# Minibinder mutations at an RNA helicase interface

The target is an RNA helicase from Agaricomycetidae, possibly a single domain of it.

Target sequence: MPKIVWTEDNIRELVSKHFGKRACWFQIRVALALHAGNDVVGKAPTGMGKTLSFFIALLMALAENPESNARIIIVTPLNLLGKQNVEMLEAADLKAMAISAENDDDSTFEGILADRVIVVNPEILMDSNGRFTKLWKKAEFTRSILHFVLDEAHL

Starting binder: MKKLFKAPPYAVRVNNLKEVKKELKELGVENLKVFDTPDGDGSSSEVVIKVVKFLKKIEKELEEEEKQ

Structure prediction before any mutation:
Amino acid sequence: MPKIVWTEDNIRELVSKHFGKRACWFQIRVALALHAGNDVVGKAPTGMGKTLSFFIALLMALAENPESNARIIIVTPLNLLGKQNVEMLEAADLKAMAISAENDDDSTFEGILADRVIVVNPEILMDSNGRFTKLWKKAEFTRSILHFVLDEAHL
Amino acid sequence: MKKLFKAPPYAVRVNNLKEVKKELKELGVENLKVFDTPDGDGSSSEVVIKVVKFLKKIEKELEEEEKQ
């Protein structure tokens, strides 16, 4: 399958199509770096859609292979901000789930492999007796992770 | 991809880029791109480093299990 040559223009087109928003220079640079396989550390410009930069790389991967099971994991300490991320993603037809202490149960985890975006508290992710302990051992889960988002930004 | 679990790229947003950059490199985060803006904001590095340490530990444990 021919590779897509990603440019600012076609990334902006992709973001407009899925989110109805215009990607800014920061978001594009972060997405390109993640797509190239780099780890990224940064401070986002004030007033820019910081969360969107993390989803662009996922959109790029899905555009390259629509049948991909690619997913991302967002680790955040704030439950309300996790819910806001889920609402934005569902409006863009990206199936998402937010996991916090209130819904950390078998029912929530039963469907976790159907989600493109998983938003989770650090405490739940890192619990040595938690439900993620078994997930790490499942290749269908671990091989699907495109990148982790480690963000304490309070949107 | 190549491995069952190799820690995939991290997208990290922090206020304290200097300390986080140093600590991530000490933890073996290799192909690090740093995006600093003069008026930007971010989060505390403390939880971020803890999560990266955890993910590196998981990666190592899964690699050891595969060897067995």

All structures and binding effects described here are computed rather than measured.

## The two helices and the second strand

Round 1. Is L55A a gain or a loss for binding?

Prediction: Seemingly a loss, so the starting design remains the incumbent. Leu55, in the binder's second helix, rests against the target's Trp136 and Phe148. Alanine loses the tryptophan and only grazes the phenylalanine, suggesting that it is too short to fill this aromatic patch.

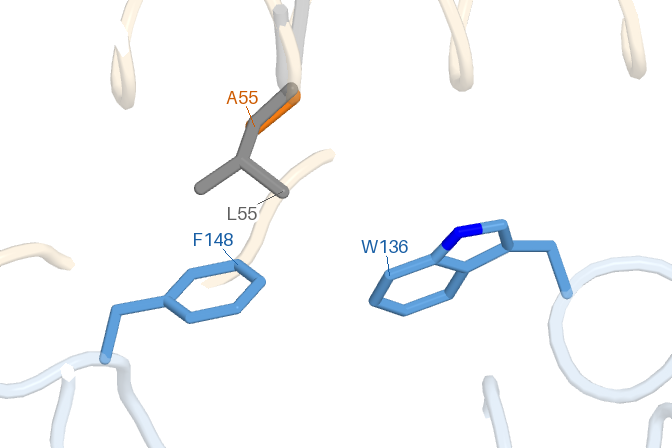
L55A beside target Trp136 and Phe148, with the old side chain gray, the new one orange and target residues blue. Throughout, dashed lines are the polar contacts of just the one model drawn; a bond that most other predictions lack is treated as absent in the text.

Round 2. Suppose L17P is introduced. What happens to binding?

Prediction: It likely improves, and the mutation is kept. In the first helix, proline covers target Val41, Gly42 and Lys43, as leucine does. Binder Val20 now reaches Val41 and binder Thr37 gains a backbone hydrogen bond with Lys43, though binder Pro8 leaves target His147. The compact, rigid ring may help its neighbours settle closer.

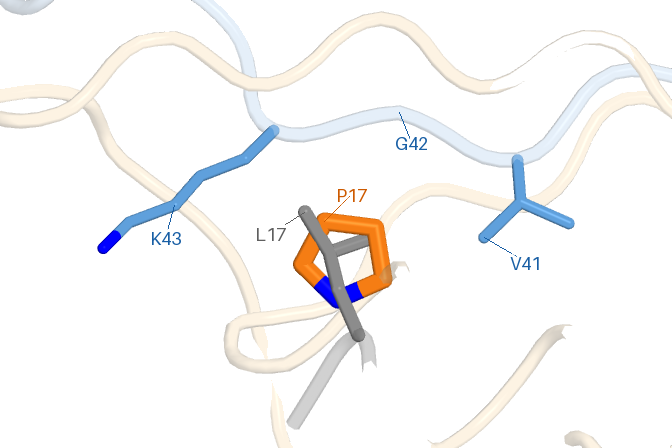
L17P with target Val41, Gly42 and Lys43.

Round 3. Relative to the incumbent, would E65K raise or lower binding?

Prediction: Neither, most likely, so Glu65 stays. This second-helix glutamate forms a salt bridge with target Lys137, whereas lysine puts two positive charges together. The pairing apparently matters little, perhaps because water screens it.

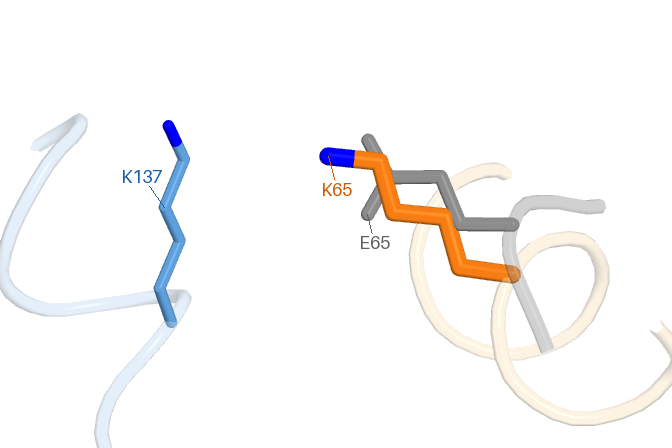
E65K beside target Lys137.

Round 4. Does E46F reduce the binder's affinity?

Prediction: Yes, sharply, and it is set aside. Glu46, in the second helix, only brushes target Glu152, yet with phenylalanine the binder has no reliable placement. So slight a contact does not explain the loss.

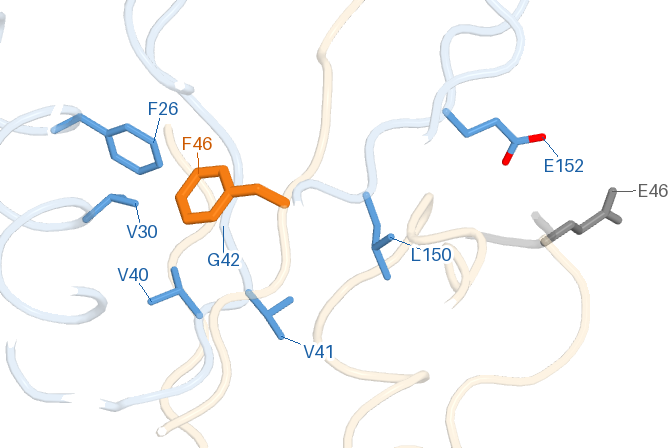
E46F laid onto the incumbent's pose, with target residues including Val40, Leu150 and Glu152.

Round 5. If we swap in D36L, does the binder hold on any differently?

Prediction: Yes, it holds far less well, so Asp36 stays. This second-strand aspartate hardly meets target Lys43, and the leucine variant's bound arrangement is uncertain. Losing a negative charge near the lysine may contribute, but the contacts leave the cause open.

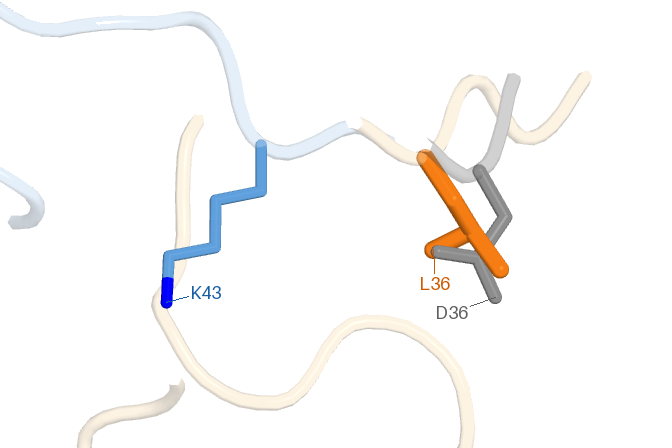
D36L beside target Lys43.

Round 6. Would you call E46R a gain or a loss for binding?

Prediction: Seemingly a large loss, and the incumbent stands. Arginine, like phenylalanine, replaces a marginal contact with target Glu152 and leaves no dependable pose. Glutamate may support the binder's own structure in a way neither bulky replacement can.

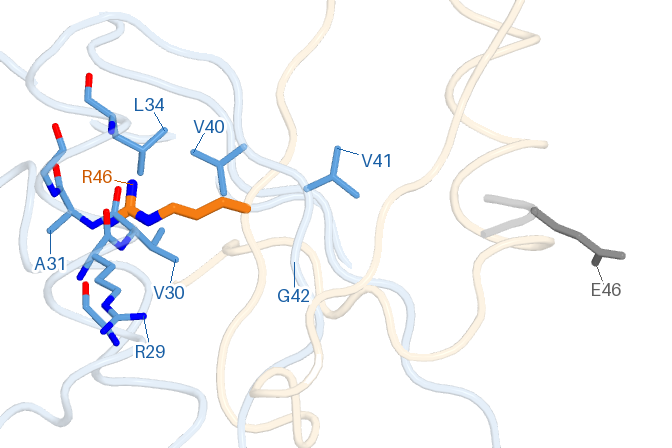
E46R laid onto the incumbent's pose, with target residues including Arg29, Val30 and Val40.

Round 7. What happens to binding if G replaces E in the mutation E65G?

Prediction: Probably little, and glycine is not adopted. The salt bridge to target Lys137 disappears with no lasting contact in its place, again suggesting that this charge pair is dispensable.

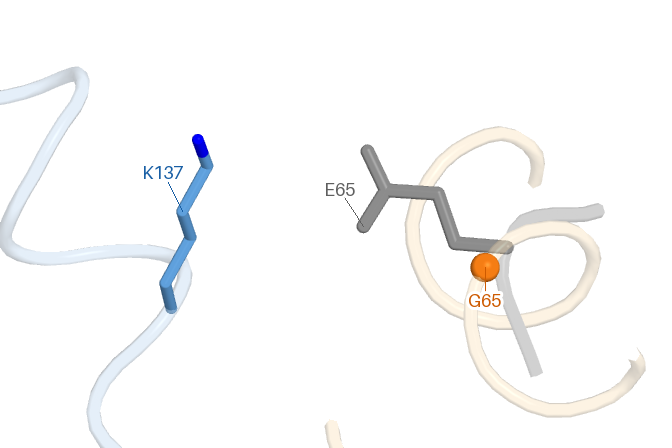
E65G beside target Lys137.

Round 8. Would P17K be expected to raise or lower binding?

Prediction: Lower it, by a wide margin, so proline stays. Lysine gives up target Val41 and Gly42 and merely skims Lys43. Binder Val20 also leaves Val41, while binder Phe35 and Thr37 lose backbone hydrogen bonds with Lys43. Despite new packing elsewhere, a long positive side chain seems ill suited to this snug site beside a target lysine.

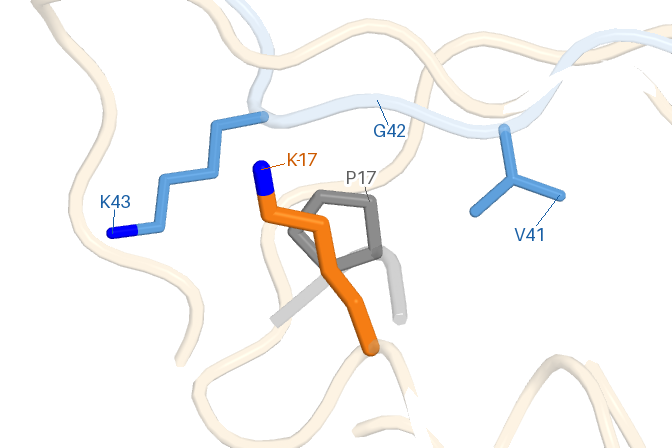
P17K with target Val41, Gly42 and Lys43.

Round 9. Does I58G reduce affinity for the target?

Prediction: Yes, greatly, and it is dropped. Ile58, in the second helix, leans on target Trp136, while the glycine variant cannot be placed with confidence. Glycine removes that hydrophobic contact and may also loosen the helix.

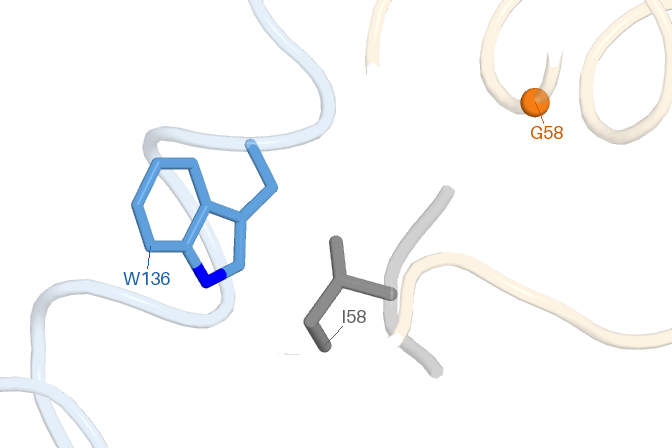
I58G laid onto the incumbent's pose, beside target Trp136.

## The loops, first strand and first helix

Round 10. With V29K swapped in, does the binder's hold change?

Prediction: Not really, so valine stays. Both residues lie against target Asp39 from a binder loop, and lysine adds a salt bridge to it. Among other shifts, binder Asp36 pairs with target Lys43, but binder Thr37 loses its backbone bond there. These changes may offset one another.

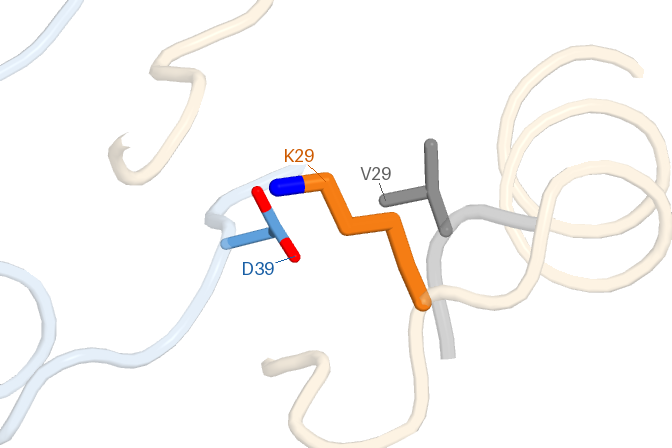
V29K beside target Asp39.

Round 11. Is the S44D variant a gain or a loss?

Prediction: Seemingly a wash, and it is not kept. Ser44, in a binder loop, hydrogen bonds to target Glu152, which aspartate scarcely touches. That bond appears to contribute little.

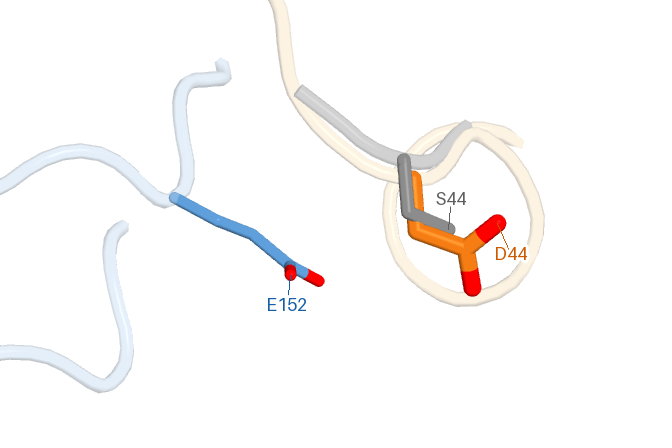
S44D beside target Glu152.

Round 12. Suppose the binder carries L32P. How does binding respond?

Prediction: It likely improves, and L32P joins L17P in the incumbent. In this loop before the second strand, leucine contacts target Asp39, while proline also reaches Val41. Binder Pro9 picks up target Asn38, although binder Asn31 loses its backbone bond with Asp39. Proline may stiffen the loop in a shape that fits the target's strand.

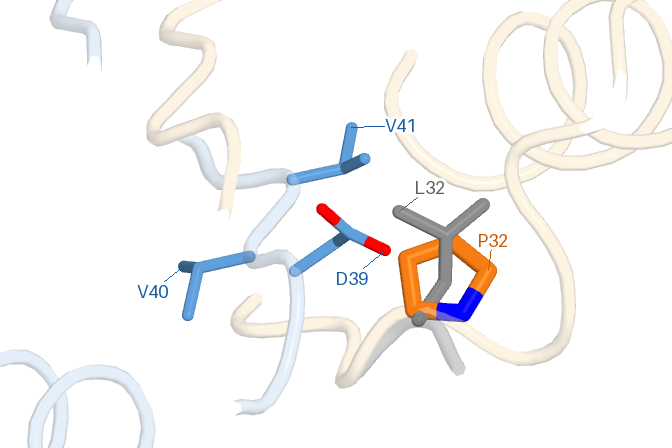
L32P with target Asp39, Val40 and Val41.

Round 13. Against the incumbent, would Y10F raise or lower binding?

Prediction: Likely neither, so tyrosine stays. Both first-strand residues touch target Phe148 and bond through their backbones to Asp39 and Val40, so the hydroxyl seems unnecessary. Phenylalanine adds packing against target Asp39 and Leu150, while binder Ala11 and Leu55 lose target Val149 and Trp136, respectively.

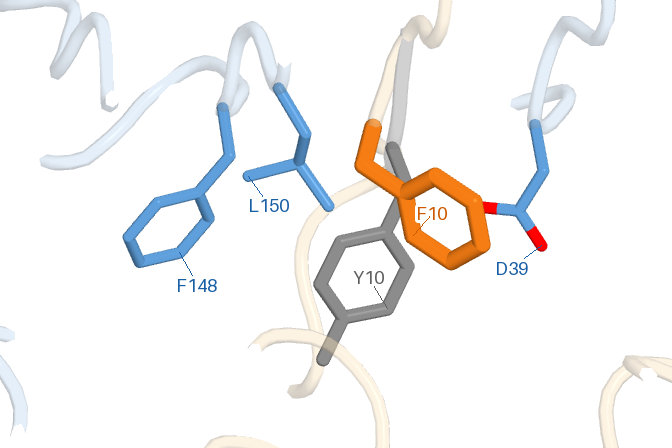
Y10F with target Asp39, Phe148 and Leu150.

Round 14. Does P17E reduce the binder's affinity?

Prediction: Yes, it does, and proline is retained. Glutamate forms a salt bridge with target Lys43 but abandons Val41 and Gly42. Binder Val20 loses its packing and binder Thr37 its backbone bond to Lys43. The favourable charge may explain why the setback is milder than with lysine, but close fit apparently matters more.

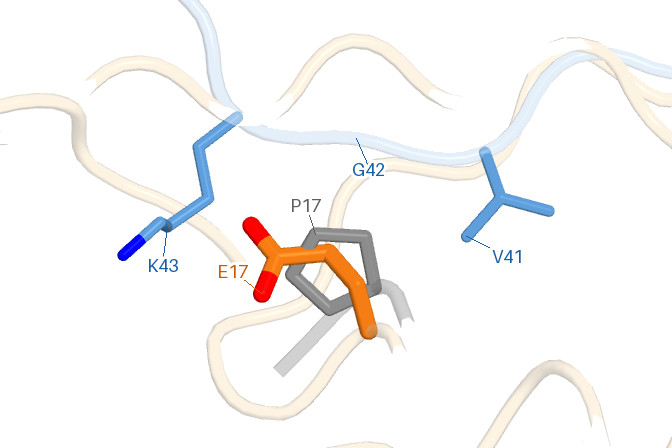
P17E with target Val41, Gly42 and Lys43.

Round 15. If we swap in M1Y, does the binder hold on differently?

Prediction: Not really, and the incumbent stands. Neither residue at the binder's N-terminus makes a persistent contact with the target. Binder Ala11 gains target Phe54, without evident benefit.

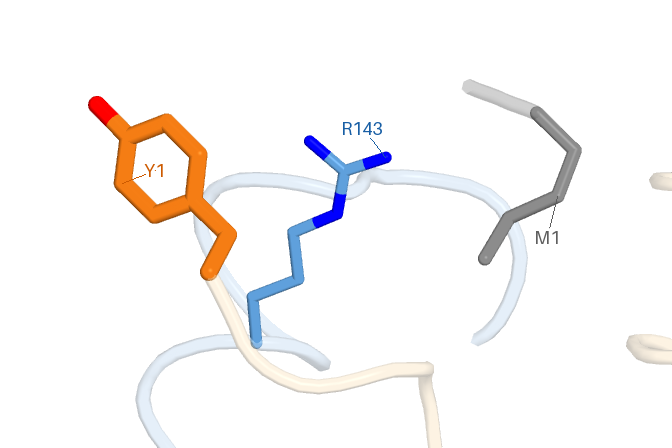
M1Y with target Arg143, the old binder laid onto the new pose.

Round 16. In your view, is R13F a gain or a loss for binding?

Prediction: Seemingly a gain, and it is carried forward. Arg13, in the first strand, forms a salt bridge with target Asp151 but sits near the target's positive Lys50. Phenylalanine still touches both, keeps the backbone bond with target Leu150, and reaches target Phe26, Phe54 and Val149. Binder Ser43 and Ser44 also gain hydrogen bonds to target Asp151 and Glu152. Filling a hydrophobic pocket and relieving repulsion plausibly outweigh the lost bridge.

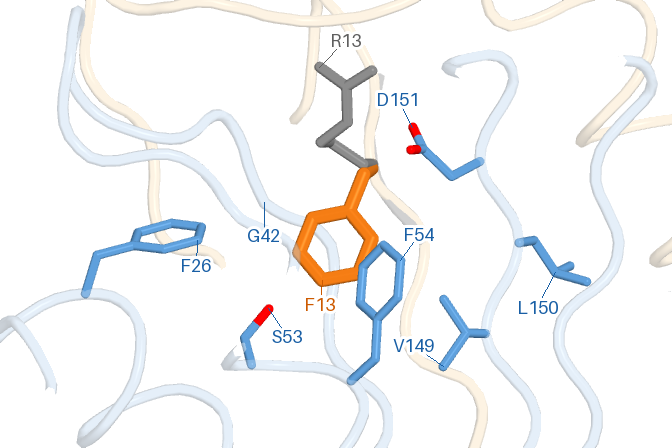
R13F with target residues including Phe26, Phe54, Val149 and Asp151.

## Along the second helix

Round 17. Suppose E65A is introduced. What becomes of binding?

Prediction: Probably little changes, so glutamate stays. Alanine loses the bridge to target Lys137, while binder Ser43 gains a hydrogen bond to the backbone of target Ala153. As with lysine and glycine, the position seems tolerant.

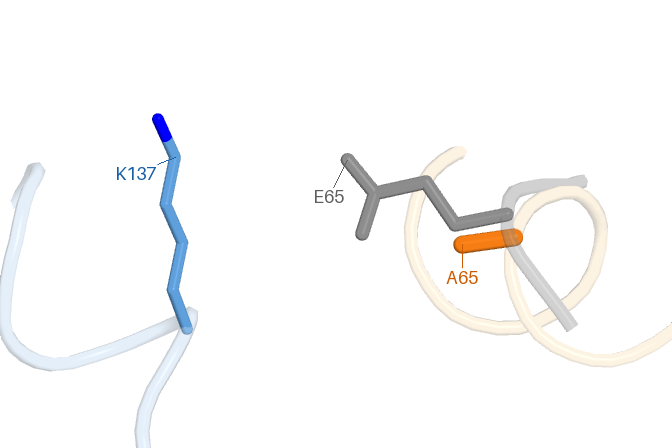
E65A beside target Lys137.

Round 18. Relative to the incumbent, would L55H raise or lower binding?

Prediction: Lower it severely, most likely, so leucine stays. Leucine nestles against target Trp136 and Phe148, whereas the histidine variant finds no convincing pose. Together with the alanine result, this suggests that the site needs both bulk and nonpolar character.

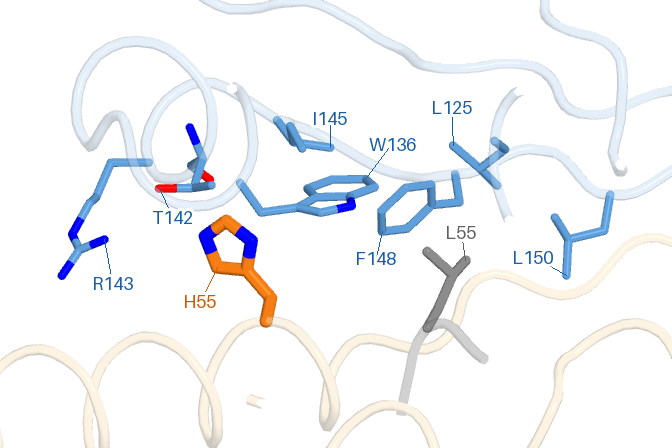
L55H laid onto the incumbent's pose, with target residues including Trp136 and Phe148.

## The whole interface

The best design carries L17P+L32P+R13F. It is predicted to bind far better than the start, and its interface is modelled with confidence.

Final binder: MKKLFKAPPYAVFVNNPKEVKKELKELGVENPKVFDTPDGDGSSSEVVIKVVKFLKKIEKELEEEEKQ

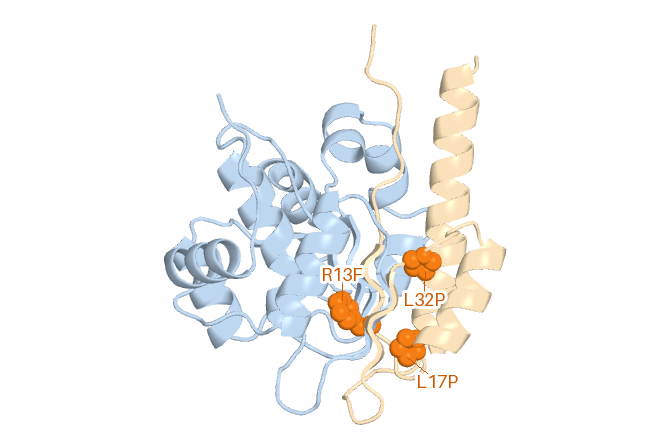
The final complex, with the target pale blue, the binder pale orange and the side chains of L17P+L32P+R13F as orange spheres.

The predictions favor a binder that pairs its backbone with the target's strands and adds close nonpolar packing. Binder residues 9 to 14 hydrogen bond to target Val40, Gly42, Phe148 and Leu150, while the second strand pairs with target Val41 and Lys43. On that framework, they favor phenylalanine at binder position 13, facing target Phe26, Phe54 and Val149, and prolines at positions 17 and 32, both against target Val41. The second helix does best with substantial hydrophobic side chains, Leu55 and Ile58, at the patch around target Trp136.

The substitutions tried at binder positions 1, 10, 29, 44 and 65 make little predicted difference, and an added salt bridge is no assurance of improvement. The predictions argue against charge at position 17, a small or polar residue at 55, and glycine at 58. They also favor keeping binder Asp36 and Glu46, whose tested replacements fare very poorly even though these acidic residues hardly touch the target.